Researcher: An aspartate beside a strip of helical leucines marks this site on a ferritin from the Bacteroidota/Chlorobiota group.

The target sequence is MISKKIESAINDQILLEELSSRVYLAMASWCEVQGLQGVANFLYKHSDEERMHQLKLIRYLNDREGYAELQALPKPEIKCKDIEELFTQVLKHEQLVSKKINDLVDMSLEEKDHATFNFLQWFVSEQIEEESLVNNILAKIKLAGDSKMGKFHVDNFLASLDD

The starting minibinder is NDNDPTDPTSPAGILARLRRQLLWLAAAFMNDAEEIYDLYVDVMDAAFAGKGLTAAQKARTRAVLERLVRDYPGNRATIEEVIATLNRL

Predicted complex (target, then binder):
Amino acid sequence: MISKKIESAINDQILLEELSSRVYLAMASWCEVQGLQGVANFLYKHSDEERMHQLKLIRYLNDREGYAELQALPKPEIKCKDIEELFTQVLKHEQLVSKKINDLVDMSLEEKDHATFNFLQWFVSEQIEEESLVNNILAKIKLAGDSKMGKFHVDNFLASLDD
Amino acid sequence: NDNDPTDPTSPAGILARLRRQLLWLAAAFMNDAEEIYDLYVDVMDAAFAGKGLTAAQKARTRAVLERLVRDYPGNRATIEEVIATLNRL
Repeated sequence: MISKKIESAINDQILLEELSSRVYLAMASWCEVQGLQGVANFLYKHSDEERMHQLKLIRYLNDREGYAELQALPKPEIKCKDIEELFTQVLKHEQLVSKKINDLVDMSLEEKDHATFNFLQWFVSEQIEEESLVNNILAKIKLAGDSKMGKFHVDNFLASLDD
Repeated sequence: NDNDPTDPTSPAGILARLRRQLLWLAAAFMNDAEEIYDLYVDVMDAAFAGKGLTAAQKARTRAVLERLVRDYPGNRATIEEVIATLNRL
């Protein structure tokens, strides 16, 4: 039912979402060492959300009689000096995810796979919200500056976000 | 089977591994993600066409990976595994 090309590309998306979840979890762990519990809690929740995205793709692939084949994952490495650099990296990662989702949409249109095109629209909308959220967080980090009071306010802001 | 991407010893399987490894690196090396993702697209396109990478594509992929080894010395082993996969093609 689903083409081998679309099946393979969705499996790559499943891998990317799993990597996202793992990277955000590693970032949360780093934030705990920095004493930023509010930021850490946001990233734990965000890691869980990426897990839900992965599962949504797995279930869709099974509904189309495809096979979700999980792959080994590399060790994540967190290389940032502060939360501004951390969330700059989060934005770049979300932009990568958005680009891959858009490429998958293009592929579904080229193959006239209407079911996959329709299914992916949820992810298209989700990525708009994800990028907007991260941009807003990054803007607040930049506004707060590099002071201890600024970091405290950003941490409280992130602790207050509802999913 | 040479065209079975699920066979890790086949040309198609080795190419599929390289595709996934490049996606790993794009996710991990966020400052270089766009350039690495372009390599991933080349590998994906070749795989879907049932073809290998051209000599030019291999040379460009190697050049980027060798730069990444220099830029990310803490990840040398992981990047060298990707180079080793490329060498099998």

How do they meet?

Modeller: Structures and binding outcomes alike are computed here, not measured. The binder's first helix lies along the target's D12, L15 and L19, while its second reaches L96, K99 and K100. Throughout, replacements are in the binder, and the residues they touch are the target's.

Researcher: What does Y37I+F48Y do?

Modeller: In the second helix, Y37 rests against L96, K99 and K100 and hydrogen-bonds to D103, while F48 meets K5 and S8. The pair ranks far lower than the start. No reliable pose emerges. Isoleucine cannot supply that hydrogen bond, but either replacement could be responsible.

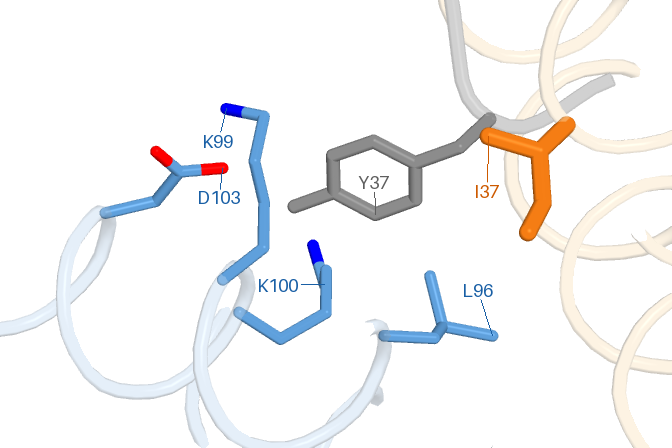
Y37I is shown with the old side chain gray, the new one orange, and target residues L96, K99, K100 and D103 blue. Each close-up shows one of several predicted models, with close polar atoms joined by dashes; the description keeps to bonds found in a majority of the models.

Researcher: And A27I+F48E?

Modeller: A27, in the first helix, touches L19, and F48 covers K5 and S8. This scores below the start. I27 adds L16 and H93, but E48 holds no lasting contact, so losing the ring may outweigh the added packing.

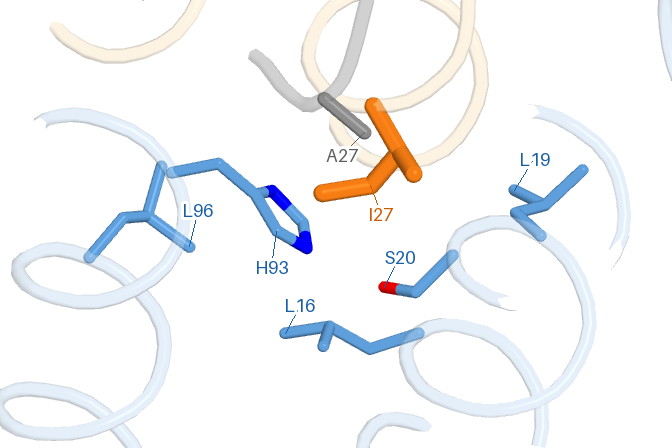
A27I is shown among target residues L16, L19, H93 and L96.

Researcher: What about M30I+Y40K?

Modeller: Loop residue M30 nestles against V23, M27, Q89 and H93. Y40, in the second helix, lies against D12 and K100 and hydrogen-bonds to D12. The variant falls far below the start, with no dependable pose. A lysine near the target's K100 might be repelled, though its effect is not isolated.

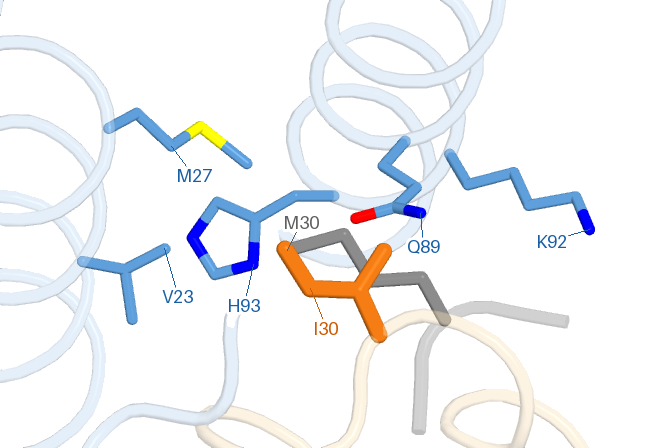
M30I appears beside target residues V23, M27, Q89 and H93.

Researcher: How does Y40I+F48S fare?

Modeller: It removes the rings touching D12 and K100, and K5 and S8. It ranks far lower than the start. Neither new side chain keeps a stable contact and the binder shifts, suggesting that these shorter residues cannot span the gap.

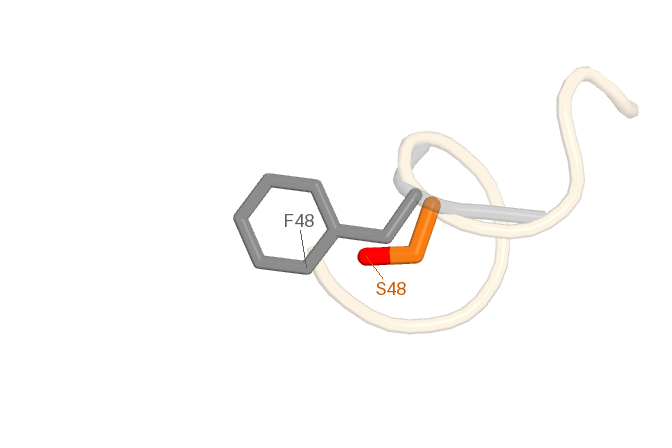
F48S is shown with the old binder overlaid on the new pose and no target residue close enough to draw.

Researcher: And T6S?

Modeller: T6 sits in a loop with no regular target partner. The design ranks about level with the start. Serine finds no partner either, which probably explains the tie.

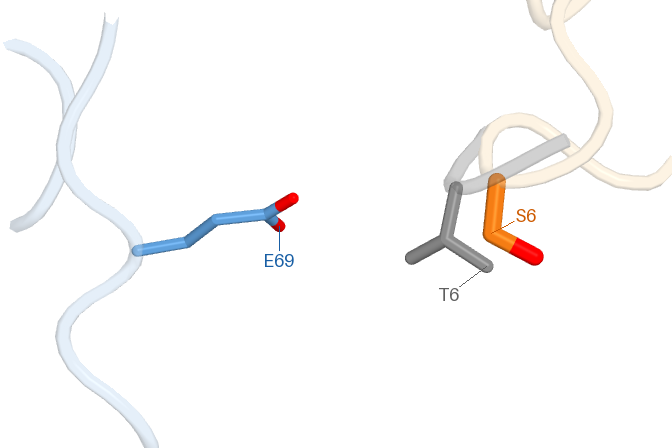
T6S is shown with target residue E69.

Researcher: What happens with N31L+Y37Q?

Modeller: Loop residue N31 hydrogen-bonds to K92, and Y37 bonds to D103 while covering L96, K99 and K100. This round scores far below the start. L31 meets K79, Q37 only grazes K92 and L96, and the binder's Y40 loses its bond to D12. Lost hydrogen bonds and ring packing plausibly both contribute.

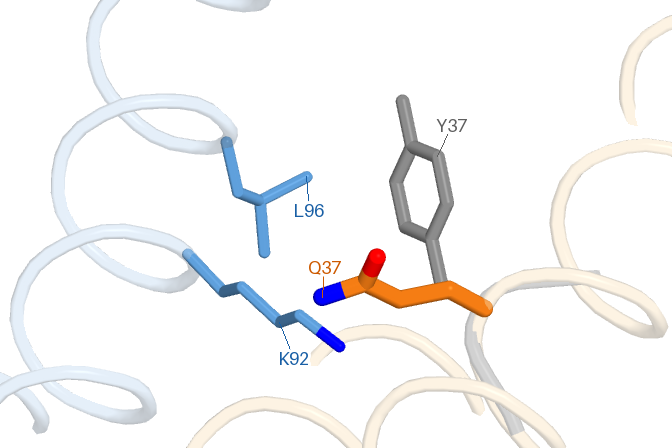
Y37Q is shown near target residues K92 and L96, with the old binder overlaid on the new pose.

Researcher: What about A27V+M44Q?

Modeller: A27 touches L19, and M44, in the second helix, just brushes M107. The pair ranks higher than the start and becomes the working design. V27 reaches H93 as well as L19, while Q44 lightly skims A9, D12 and M107. Valine may fill the nonpolar space more fully, but neither replacement is tested alone.

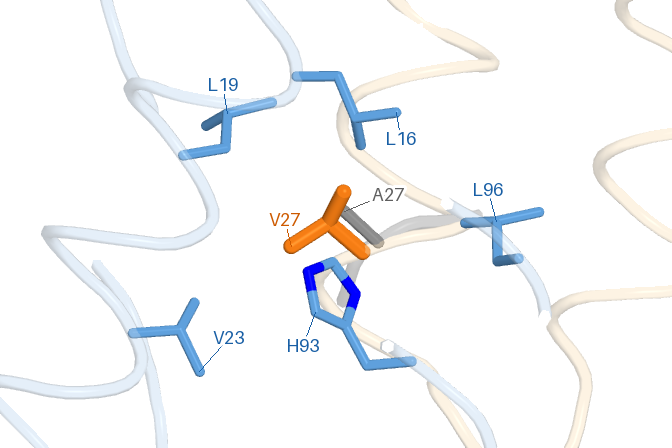
A27V appears among target residues L16, L19, V23 and H93.

Researcher: And N75Q?

Modeller: The binder's N75, in a loop, is only just in reach of the target's K75, E77 and K79. Glutamine scores above the working design and is kept. It lies against E77 and hydrogen-bonds to it, probably because the extra methylene brings the amide closer.

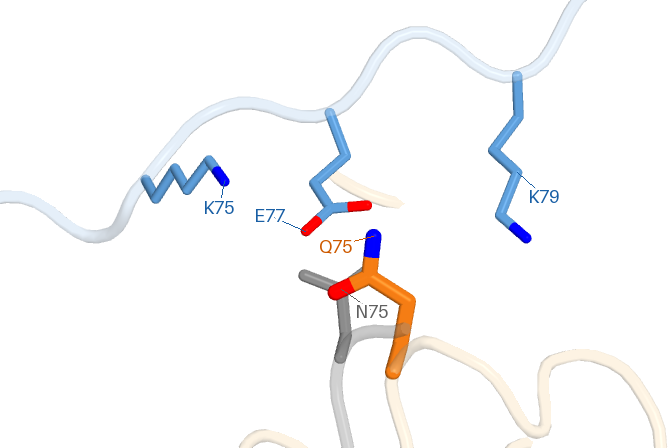
N75Q is shown beside target residues K75, E77 and K79.

Researcher: How does A26M+F48Q compare?

Modeller: A26, in the first helix, now only grazes L96, and F48 rests on K5 and M107. The result ranks far lower than the working design. M26 presses against L96, but Q48 disengages and the pose moves. The phenyl ring may have steadied that end, though methionine's bulk could also displace the binder.

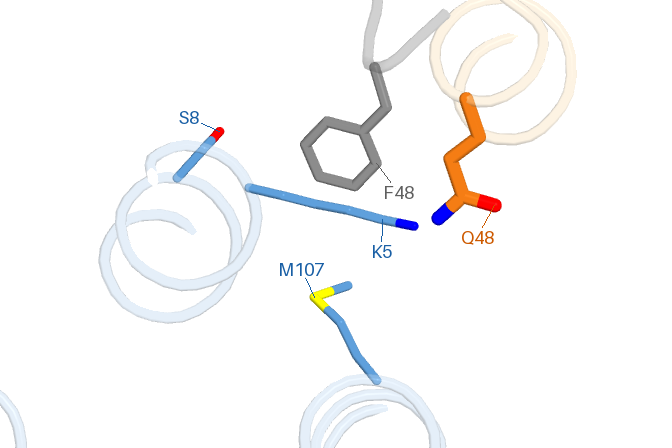
F48Q is shown with target residues K5, S8 and M107.

Researcher: What does L23R+W24Y do?

Modeller: Both sit in the first helix, L23 against D12 and W24 against L19 and P74. The pair scores far below the working design. With no trustworthy pose, it is only an inference that added charge or a smaller ring suits this leucine-rich surface poorly.

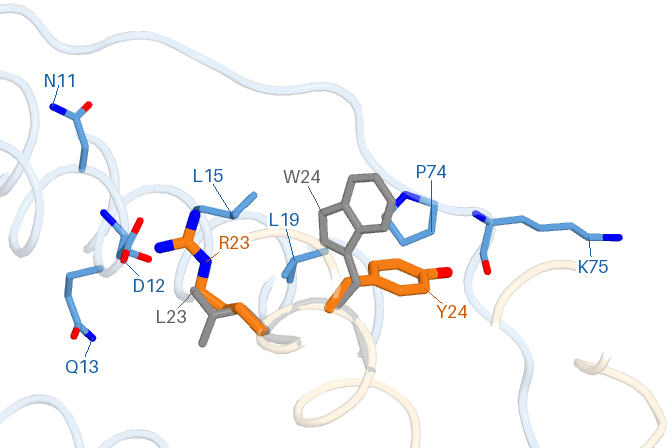
L23R+W24Y is overlaid on the earlier pose, near target residues D12, L15, L19 and P74.

Researcher: And L23D+Y40K?

Modeller: L23 and Y40 both touch D12, with Y40 also meeting K100. This ranks far lower, and its placement is uncertain. Aspartate near D12 and lysine near K100 could each bring like charges together.

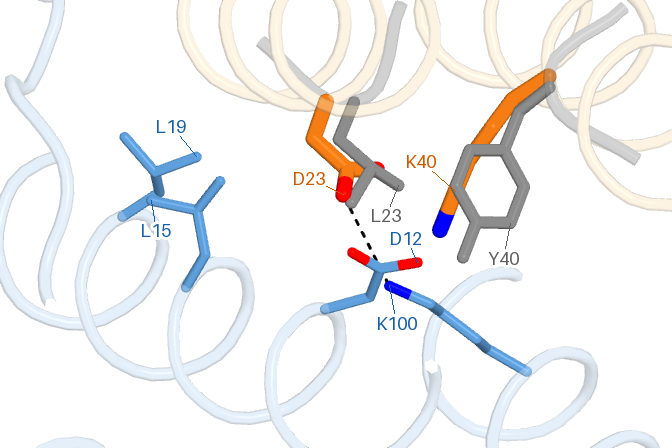
L23D+Y40K appears with target residues D12, L15, L19 and K100.

Researcher: What about R19T+L23N?

Modeller: R19, in the first helix, forms a salt bridge with D12, which L23 also touches. The variant lands far below the working design. T19 scarcely reaches D12, although N23 hydrogen-bonds to that residue's backbone and to K100. Those bonds apparently cannot repay the lost salt bridge and nonpolar surface.

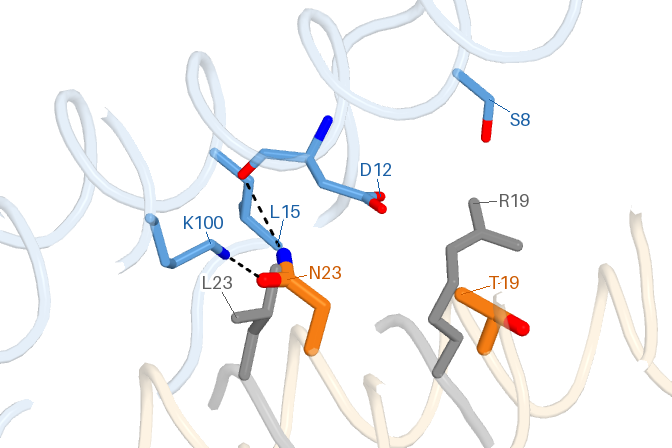
R19T+L23N is shown beside target residues S8, D12, L15 and K100.

Researcher: How does R20N fare?

Modeller: R20, in the first helix, leans on L15 and Q71 and hydrogen-bonds to Q71. The ranking is essentially unchanged, and arginine stays. Asparagine makes the same contacts, so the positive charge seems dispensable.

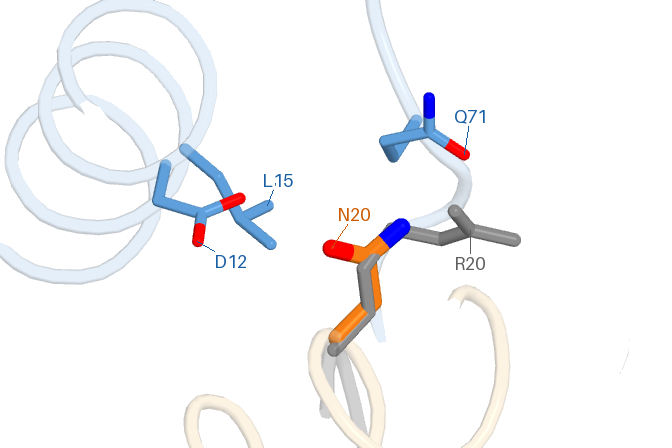
R20N is shown with target residues D12, L15 and Q71.

Researcher: And V27Y+Y37W?

Modeller: V27 touches L19, V23 and H93 in the working design, and Y37 covers L96, K99 and K100 while bonding to D103. This round ranks far lower. Y27 adds L16, S20 and L96 and hydrogen-bonds to S20, while W37 keeps the packing but loses the D103 bond. That loss or crowding may matter, but the contacts do not explain so large a drop.

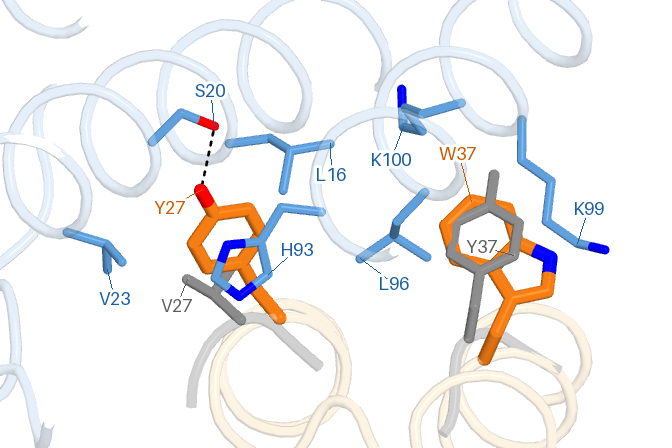
V27Y+Y37W appears among target residues S20, V23, H93, L96, K99 and K100.

Researcher: What happens with A28L+M30A?

Modeller: A28, in the first helix, has no consistent partner, whereas M30 touches V23, M27, Q89 and H93. The pair scores above the working design, and both are carried forward. L28 settles against P74 and P76, A30 retains only Q89, and the binder's W24 gains L15 and A72. Leucine on the nonpolar proline rings may outweigh methionine's lost contacts, though the effects are not separated.

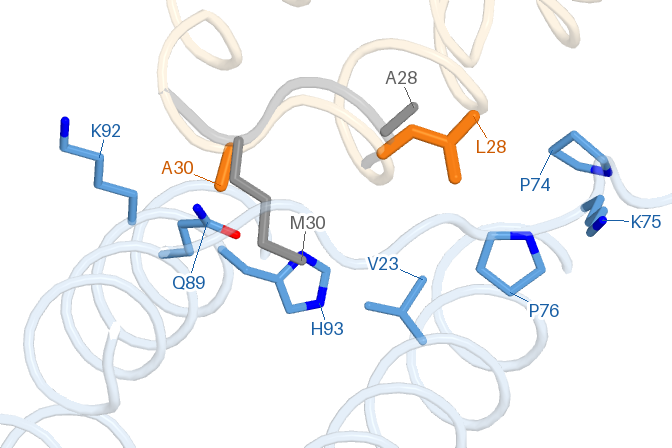
A28L+M30A is shown with target residues V23, P74, P76, Q89 and H93.

Researcher: What about P73Q?

Modeller: The binder's loop residue P73 lightly brushes K79. Glutamine ranks lower, so proline stays. Q73 makes no lasting contact. So little is lost at the interface that proline's rigidity may be what counts.

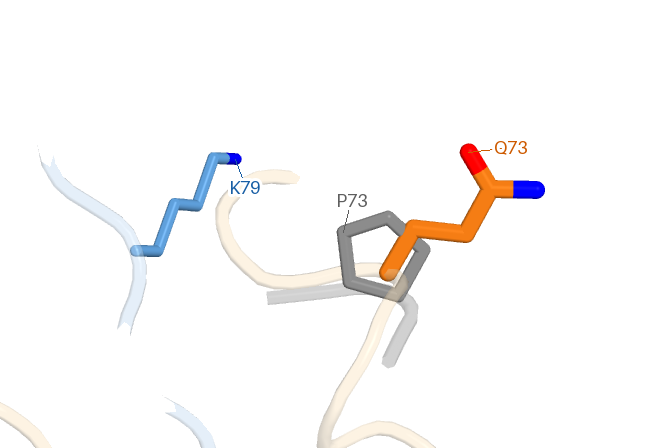
P73Q is shown near target residue K79.

Researcher: And G74K?

Modeller: The binder's G74, in the same loop, grazes E77. Lysine scores about even and is not adopted. It rests against E77, and the binder's Y72 picks up K79, but these probably exposed contacts bring no evident gain.

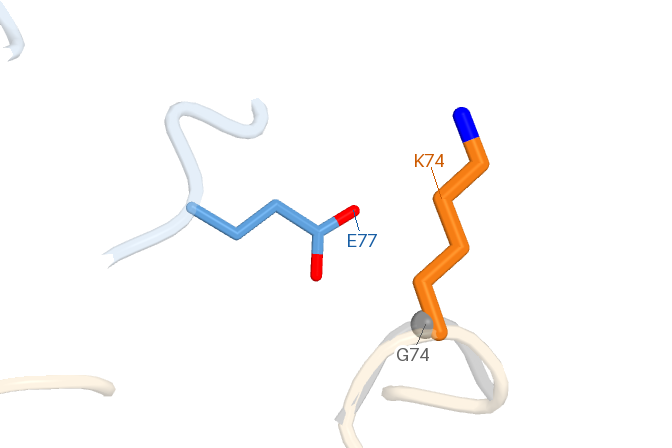
G74K is shown beside target residue E77.

Researcher: Which design is best overall?

Modeller: The one carrying A27V+A28L+M30A+M44Q+N75Q, which ranks far higher than the start and has a confidently predicted interface.

Its sequence is NDNDPTDPTSPAGILARLRRQLLWLAVLFANDAEEIYDLYVDVQDAAFAGKGLTAAQKARTRAVLERLVRDYPGQRATIEEVIATLNRL

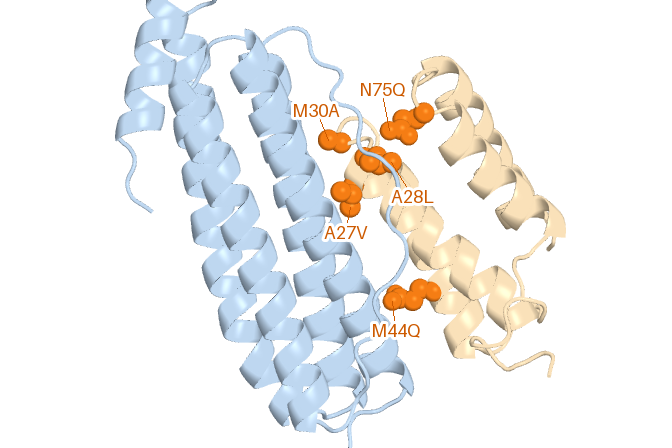
The whole final complex shows the target pale blue and the binder pale orange, with side chains that differ from the start as orange spheres.

Researcher: What does this target want from a binder?

Modeller: The predictions favor surrounding the target's D12 with an arginine at binder position 19 for the salt bridge, a leucine at 23 for packing and a tyrosine at 40 for a hydrogen bond. They favor keeping the binder's other interface rings too: W24 on L15, L19 and P74, Y37 across L96 and K100 with its bond to D103, and F48 on K5 and M107.

Valine at binder position 27 and leucine at 28 suit the nonpolar patches, and alanine suffices at 30 alongside that leucine. Hydrogen-bonding side chains fit at 20, 31 and 75, with the binder's Q75 bonding to the backbone of the target's K75 in the final model.

The predictions disfavor polar or charged residues at 23, stripping the aromatic rings, enlarging 27 and 37 together, and exchanging the binder's P73 for glutamine. Most of that evidence comes from paired replacements, so it is firmer for combinations than for single positions.